The target is a bacterial DUF503 domain-containing protein: MAAIGLLEVEFILPTSQSLKDKRRVLRSIKDHLAGKFNVSVAEVGYQEKLGRCQLAVVSIAAERLVVEKRLREVEDRIESHTEISVIDRQVQWL

The starting binder is a nanobody, numbered sequentially along its chain: QVQLVETGGGLVQAGGSLRLSCVASGGSIIIKNMGWFRQAPGKERDFVAGIIWSNGIPYYQDSVKGRFTISRDNAKNTVYLQMNSLKPEDTAVYYCKAYVRDLDLDGRLITVWGRGTLVTVSS

A model of the two together, with the target as the first chain:
Amino acid sequence: MAAIGLLEVEFILPTSQSLKDKRRVLRSIKDHLAGKFNVSVAEVGYQEKLGRCQLAVVSIAAERLVVEKRLREVEDRIESHTEISVIDRQVQWL
Amino acid sequence: QVQLVETGGGLVQAGGSLRLSCVASGGSIIIKNMGWFRQAPGKERDFVAGIIWSNGIPYYQDSVKGRFTISRDNAKNTVYLQMNSLKPEDTAVYYCKAYVRDLDLDGRLITVWGRGTLVTVSS
Repeated sequence: MAAIGLLEVEFILPTSQSLKDKRRVLRSIKDHLAGKFNVSVAEVGYQEKLGRCQLAVVSIAAERLVVEKRLREVEDRIESHTEISVIDRQVQWL
Repeated sequence: QVQLVETGGGLVQAGGSLRLSCVASGGSIIIKNMGWFRQAPGKERDFVAGIIWSNGIPYYQDSVKGRFTISRDNAKNTVYLQMNSLKPEDTAVYYCKAYVRDLDLDGRLITVWGRGTLVTVSS
């Protein structure tokens, strides 16, 4: 049976001053993740707030260890983004 | 191994104040943020407040904004929660949380929790 992992990451955007700023930052993150990893990415929370975001990242593979490593690399990439600060994360297996 | 130790809990009358402290010690880590969660009896654990470690910017749950203040002492790896104007509904076990890169785990990002400190606010 395939392994399916869901990473949820909550972060703040301390320098975002408009919805344009937020959308630019989110597009940059989402495009990079989808371009570099075998994942699907969606904004799932705080759409109405300028300084806060929740992203969901899902990945599938034959083995759980493969999904674990991929989602760890995804989390590292999100955390390293200079315009945001990660404040919470969870991994759920589906 | 990194450990978080909370102190400052206790019994206080409504309208009173308490100051919680949490010290991160052990291991070789880079702290990304630290903060506080709370769990009332029969409830799920709830976010209270956090602070970005690099720049000291705080963030709060709406229900505590204006009453609680989070701060940090970077040199002591310590986060503080000043809780003012306490209400009976603030009664909970308060947990410290840290989001860190653990250099002993090849720089992996991990979450570490404290054991909690009980805060009781009486009427």

All structures and effects described here come from computation, and none from experiment.

The first variant changes I to R at position 57 in CDR2, with Y to G at position 99 and R to Q at position 101 in CDR3. The modelled interface deteriorates sharply. Binder Y99 originally hydrogen-bonds to target E75 and lies against E79, V86 and R89, while binder R101 forms salt bridges with target D76 and E79. Losing both grips on this acidic helix may explain why the variant cannot be placed reliably. The starting sequence remains the working design.

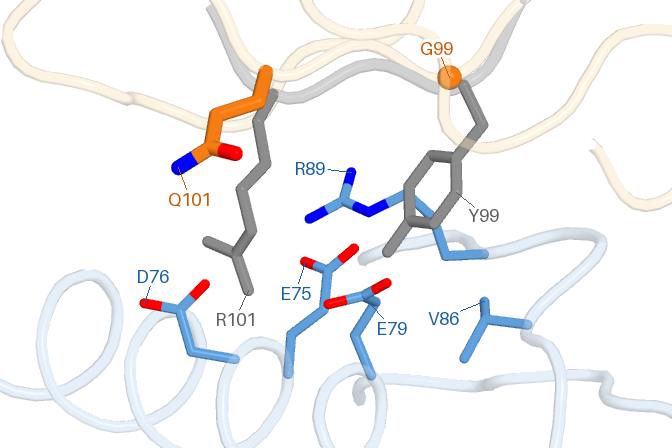
Y to G at position 99 and R to Q at position 101, overlaid on the earlier pose, with old side chains gray, new ones orange, and target E75, D76, E79, V86 and R89 blue. Each close-up shows one of several predicted models, with close polar atoms joined by dashes; the text counts only contacts that most of the models share.

Replacing N with F at position 33 in CDR1, R with F at position 101 and L with I at position 109 in CDR3 makes predicted binding much weaker. No dependable complex emerges. Phenylalanine side chains can reproduce neither the binder's N33 hydrogen bond to the target's V86 backbone nor its R101 salt bridges.

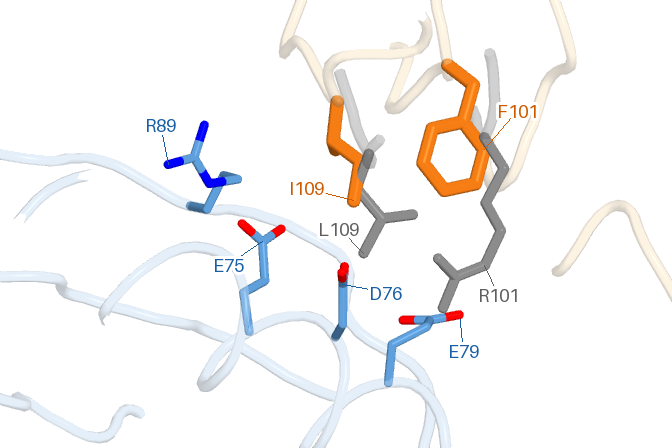
L to I at position 109 and R to F at position 101, beside target E75, D76, E79 and R89.

A variant with I to N at position 52 and P to T at position 58 in CDR2, plus Y to L at position 99, comes out behind in the prediction. Binder N52 hydrogen-bonds to target S85, where isoleucine only packed. Binder L99 still meets target V86 and R89 but lacks tyrosine's contacts with E75 and E79. Position 58 makes no lasting contact either way, though removing proline could loosen the loop.

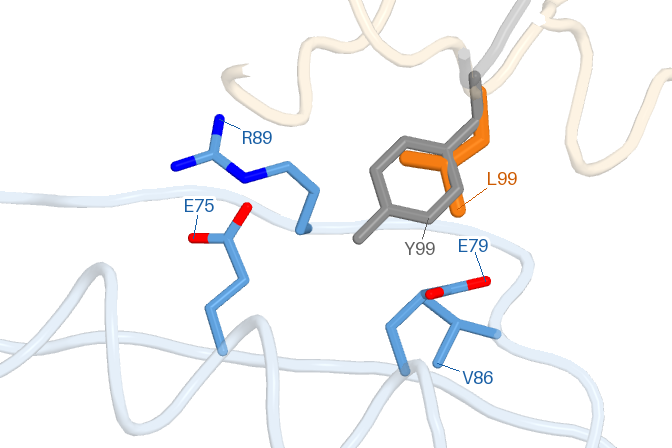
Y to L at position 99, with target E75, E79, V86 and R89.

With I to R at position 52, Y to G at position 59 in CDR2 and Y to R at position 99, the nanobody is predicted to bind more weakly. Its R52 hydrogen-bonds to the target backbone around S80, and its R99 pairs with target E75 and E79. These gains may be outweighed by R99 approaching the like-charged target R89, glycine forfeiting tyrosine's packing against target I12 and I87, and binder K32 and R101 losing their bridges to E79.

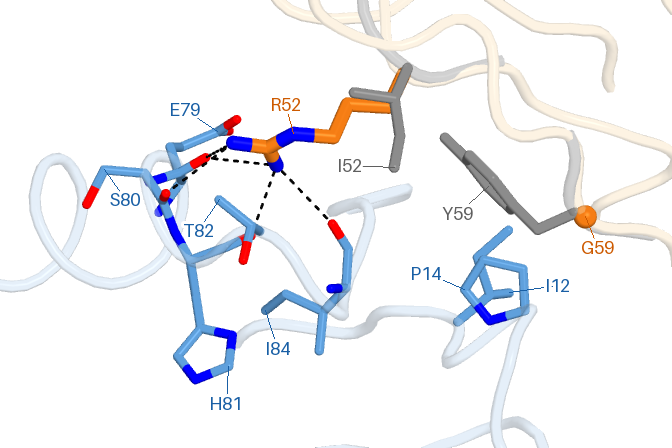
I to R at position 52 and Y to G at position 59, with the old binder overlaid on the new pose, near target I12, P14, E79, S80, H81 and I84.

Combining N to D at position 33, R to S at position 101 and L to I at position 109 leaves the variant far behind in the prediction. Its placement is uncertain. Removing a positive charge and adding a negative one probably suits the target's acidic helix poorly.

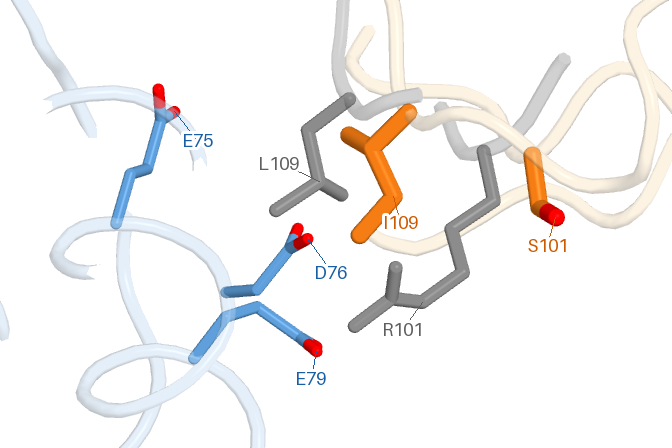
L to I at position 109 and R to S at position 101, overlaid on the earlier pose beside target E75, D76 and E79.

When N to F at position 33 and L to I at position 109 are the only replacements, predicted binding is again much weaker. With binder R101 retained, a complex can now be modelled. Binder F33 rests against target I87 but loses the hydrogen bond to V86. Leucine at 109 lay along target E75, D76 and E79, whereas isoleucine only grazes the surface, perhaps because it branches closer to the backbone.

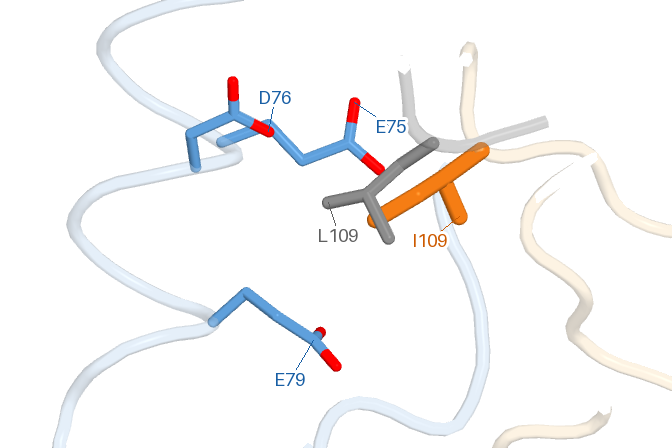
L to I at position 109, facing target E75, D76 and E79.

The next variant carries K to R at position 32 in CDR1 and T to D at position 111 in CDR3, and the modelled interface improves. Binder R32 keeps lysine's packing and salt bridge with target E79, while D111, like threonine, only brushes target R89. Binder R101 gains a hydrogen bond to target S80, and binder K97 loses one to the target's I87 backbone. These contacts do not clearly explain the gain, though arginine's broader charged group or attraction between D111 and R89 might contribute. Both replacements enter the working design.

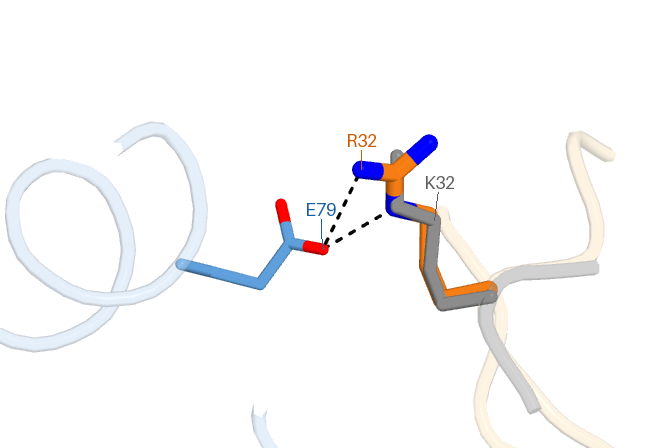
K to R at position 32, next to target E79.

Changing Y to S at position 59, with G to L at position 107 and L to M at position 109 in CDR3, greatly weakens predicted binding. No reliable arrangement is found. Serine is probably too small to replace tyrosine against target I87, and flexible methionine may fit target E75 and E79 less snugly. Binder G107 had no stable contact but may help the loop turn.

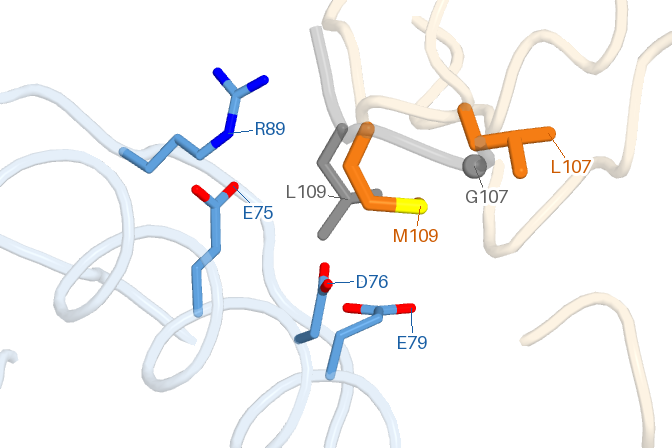
L to M at position 109 and G to L at position 107, near target E75, D76, E79 and R89.

With I to T at position 52, I to R at position 57 and D to Y at position 111, the modelled interface deteriorates markedly. Yet binder T52 hydrogen-bonds to target S85, R57 lies against target P14 and T15, and Y111 meets target R89. The contacts explain this poorly, although position 52 no longer reaches target I12, binder Y59 leaves target I87, and the negative charge near R89 is gone.

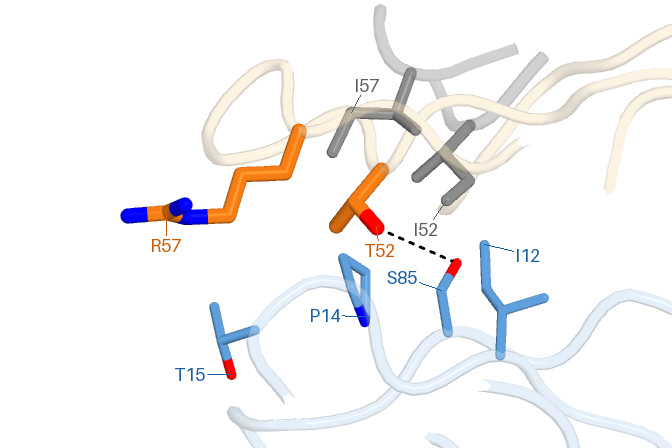
I to T at position 52 and I to R at position 57, with target I12, P14, T15 and S85.

A variant pairing R to H at position 32 with K to I at position 97 in CDR3 is predicted to bind far more weakly. It has no well-defined position on the target. Histidine, shorter and mostly neutral, is unlikely to preserve the salt bridge to target E79. Binder K97 only skimmed target I87 and D88, but its charge may have complemented the latter.

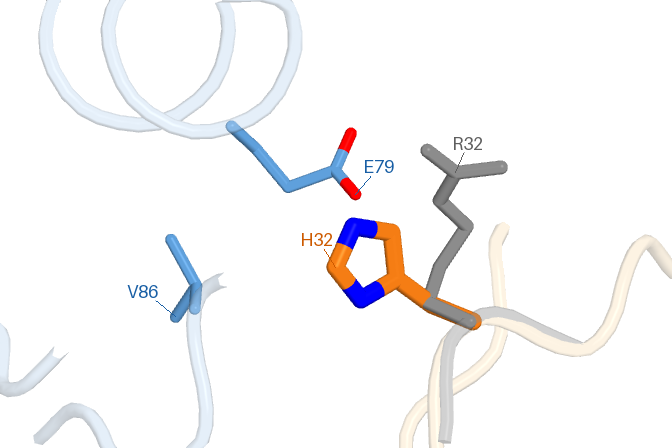
R to H at position 32, overlaid on the earlier pose near target E79 and V86.

Replacing Y with L at position 99 and L with R at position 109 puts the variant far behind in the prediction. Binder R109 forms salt bridges with target E75, D76 and E79, but L99 retains only the contact with target R89. Binder R32 and R108 also stop packing against target E79 and R72, respectively. Extra charge pairs apparently cannot make up for the lost fit.

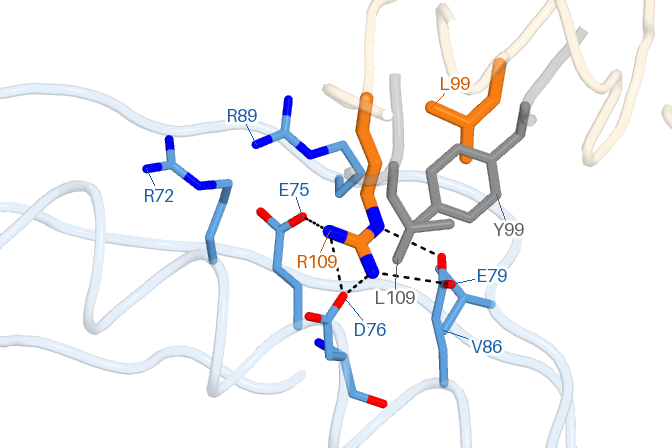
L to R at position 109 and Y to L at position 99, among target R72, E75, D76, E79, V86 and R89.

After I to K at position 57 and R to G at position 101, predicted binding is much weaker. The complex cannot be modelled with confidence. Binder I57 had only marginal contact with target P14, so the likelier cause is losing the arginine's bonds to target D76, E79 and S80.

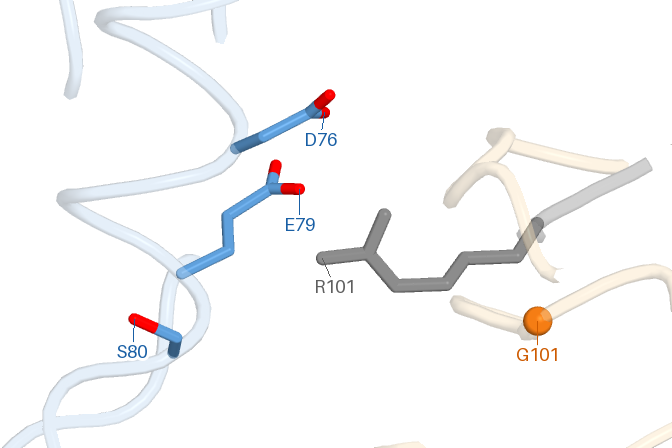
R to G at position 101, opposite target D76, E79 and S80.

A variant with S to N at position 28 in CDR1, I to N at position 52 and Y to L at position 99 comes out ahead in the prediction. Binder N52 hydrogen-bonds to target S85, and L99 preserves packing against target E79, V86 and R89 without tyrosine's bond to E75. The binder's framework residues F37 and F47 now meet target I87, and its Y59 meets target I12, suggesting better hydrophobic coverage. Position 28 has no persistent contact before or after. The same replacements at 52 and 99 fell behind earlier, alongside T58 and without N28, R32 or D111, so their value seems to depend on context. All three replacements join the working design.

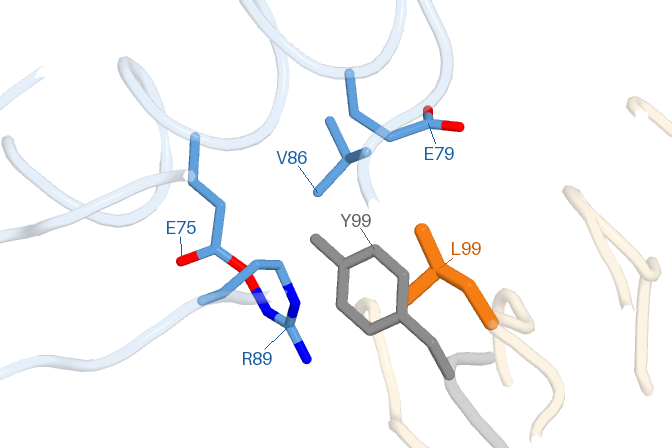
Y to L at position 99, beside target E75, E79, V86 and R89.

With R to H at position 32 and P to S at position 58, the modelled interface deteriorates substantially. Binder H32 still touches target E79 but offers a hydrogen bond in place of the salt bridge, and binder L99 and R101 lose their hold on that glutamate. Serine gives up proline's slight contact with target P14 and may also relax the loop.

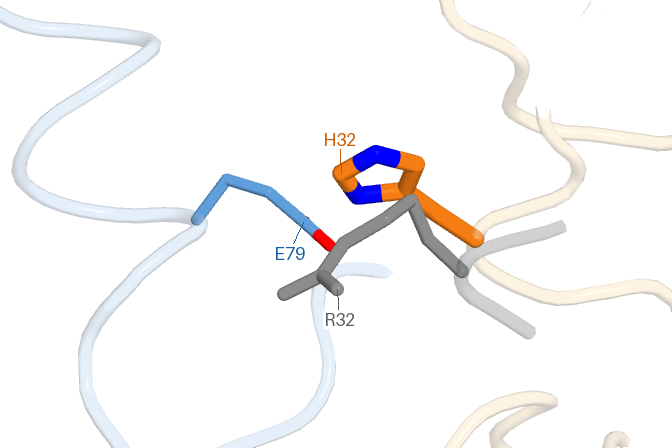
R to H at position 32, facing target E79.

Changing R to G at position 32, I to T at position 57 and Y to E at position 59 gives far weaker predicted binding. No trustworthy pose results. Glycine removes a bridge to target E79, while the more polar threonine and glutamate probably cover the target less well, where binder I57 met P14 and binder Y59 met I12, P14 and S85.

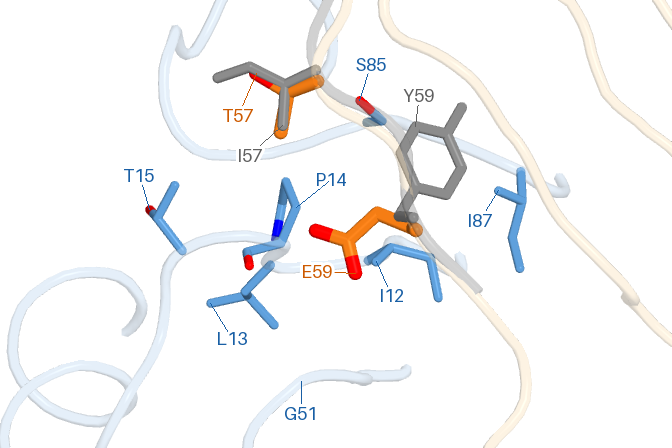
Y to E at position 59 and I to T at position 57, overlaid on the earlier pose near target I12, P14, S85 and I87.

A variant with N to Y at position 55 in CDR2 and R to H at position 101 is predicted to bind much more weakly. Its orientation is unresolved. Binder N55 hardly reached target T82, and although tyrosine could crowd that spot, histidine's expected failure to bridge target D76 and E79 is the more plausible cause.

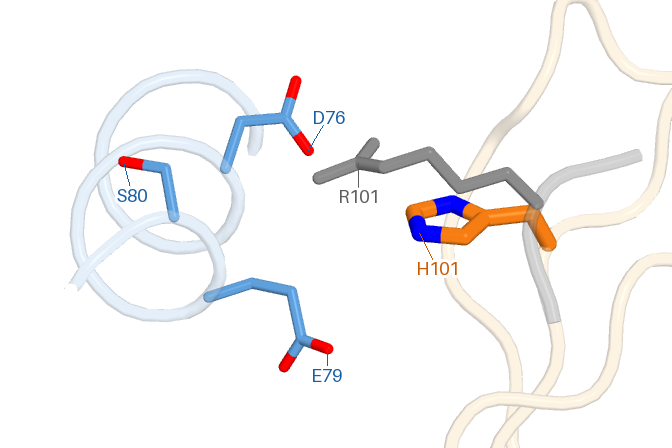
R to H at position 101, with target D76, E79 and S80.

The best design overall carries S to N at position 28, K to R at position 32, I to N at position 52, Y to L at position 99 and T to D at position 111. Its interface is confidently modelled, and it is predicted to bind far more tightly than the starting nanobody: QVQLVETGGGLVQAGGSLRLSCVASGGNIIIRNMGWFRQAPGKERDFVAGINWSNGIPYYQDSVKGRFTISRDNAKNTVYLQMNSLKPEDTAVYYCKALVRDLDLDGRLIDVWGRGTLVTVSS

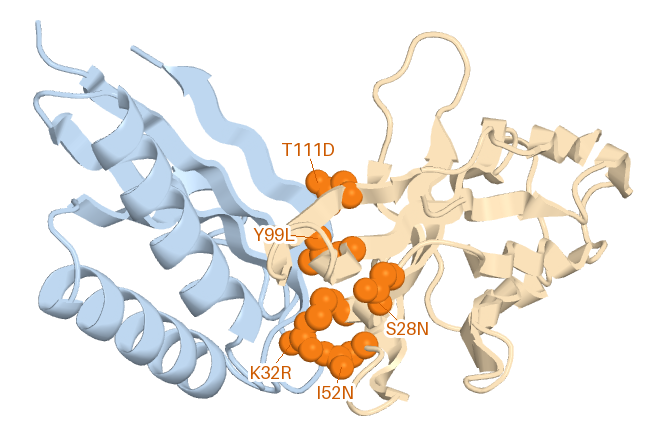
The final complex, with the target pale blue, the binder pale orange and side chains that differ from the start as orange spheres.

The predictions favor long, positive side chains facing the target's acidic helix: binder R32 against E79, and binder R101 against D76 and E79. Every variant lacking R101 loses a reliable pose, although each carries other replacements too. Beside these charges, binder leucines at 99 and 109 pack between the helix and target R89, which forms a salt bridge with binder D111 in the final model.

Along the target's strands, the favored binder has small hydrogen-bonding side chains, N33 for the target's V86 backbone and N52 for its S85. Aromatic and aliphatic binder residues F37, F47, I57 and Y59 cover target I12, P14 and I87, while framework D46 and D62 pair with target R52 and K49, respectively.

With the caveat that all replacements were made in combination, the predictions argue against removing the binder's positive charge at 32 or 101, giving up the ring at 59, or replacing N33, P58 or L109. They also disfavor adding salt bridges at the expense of existing packing.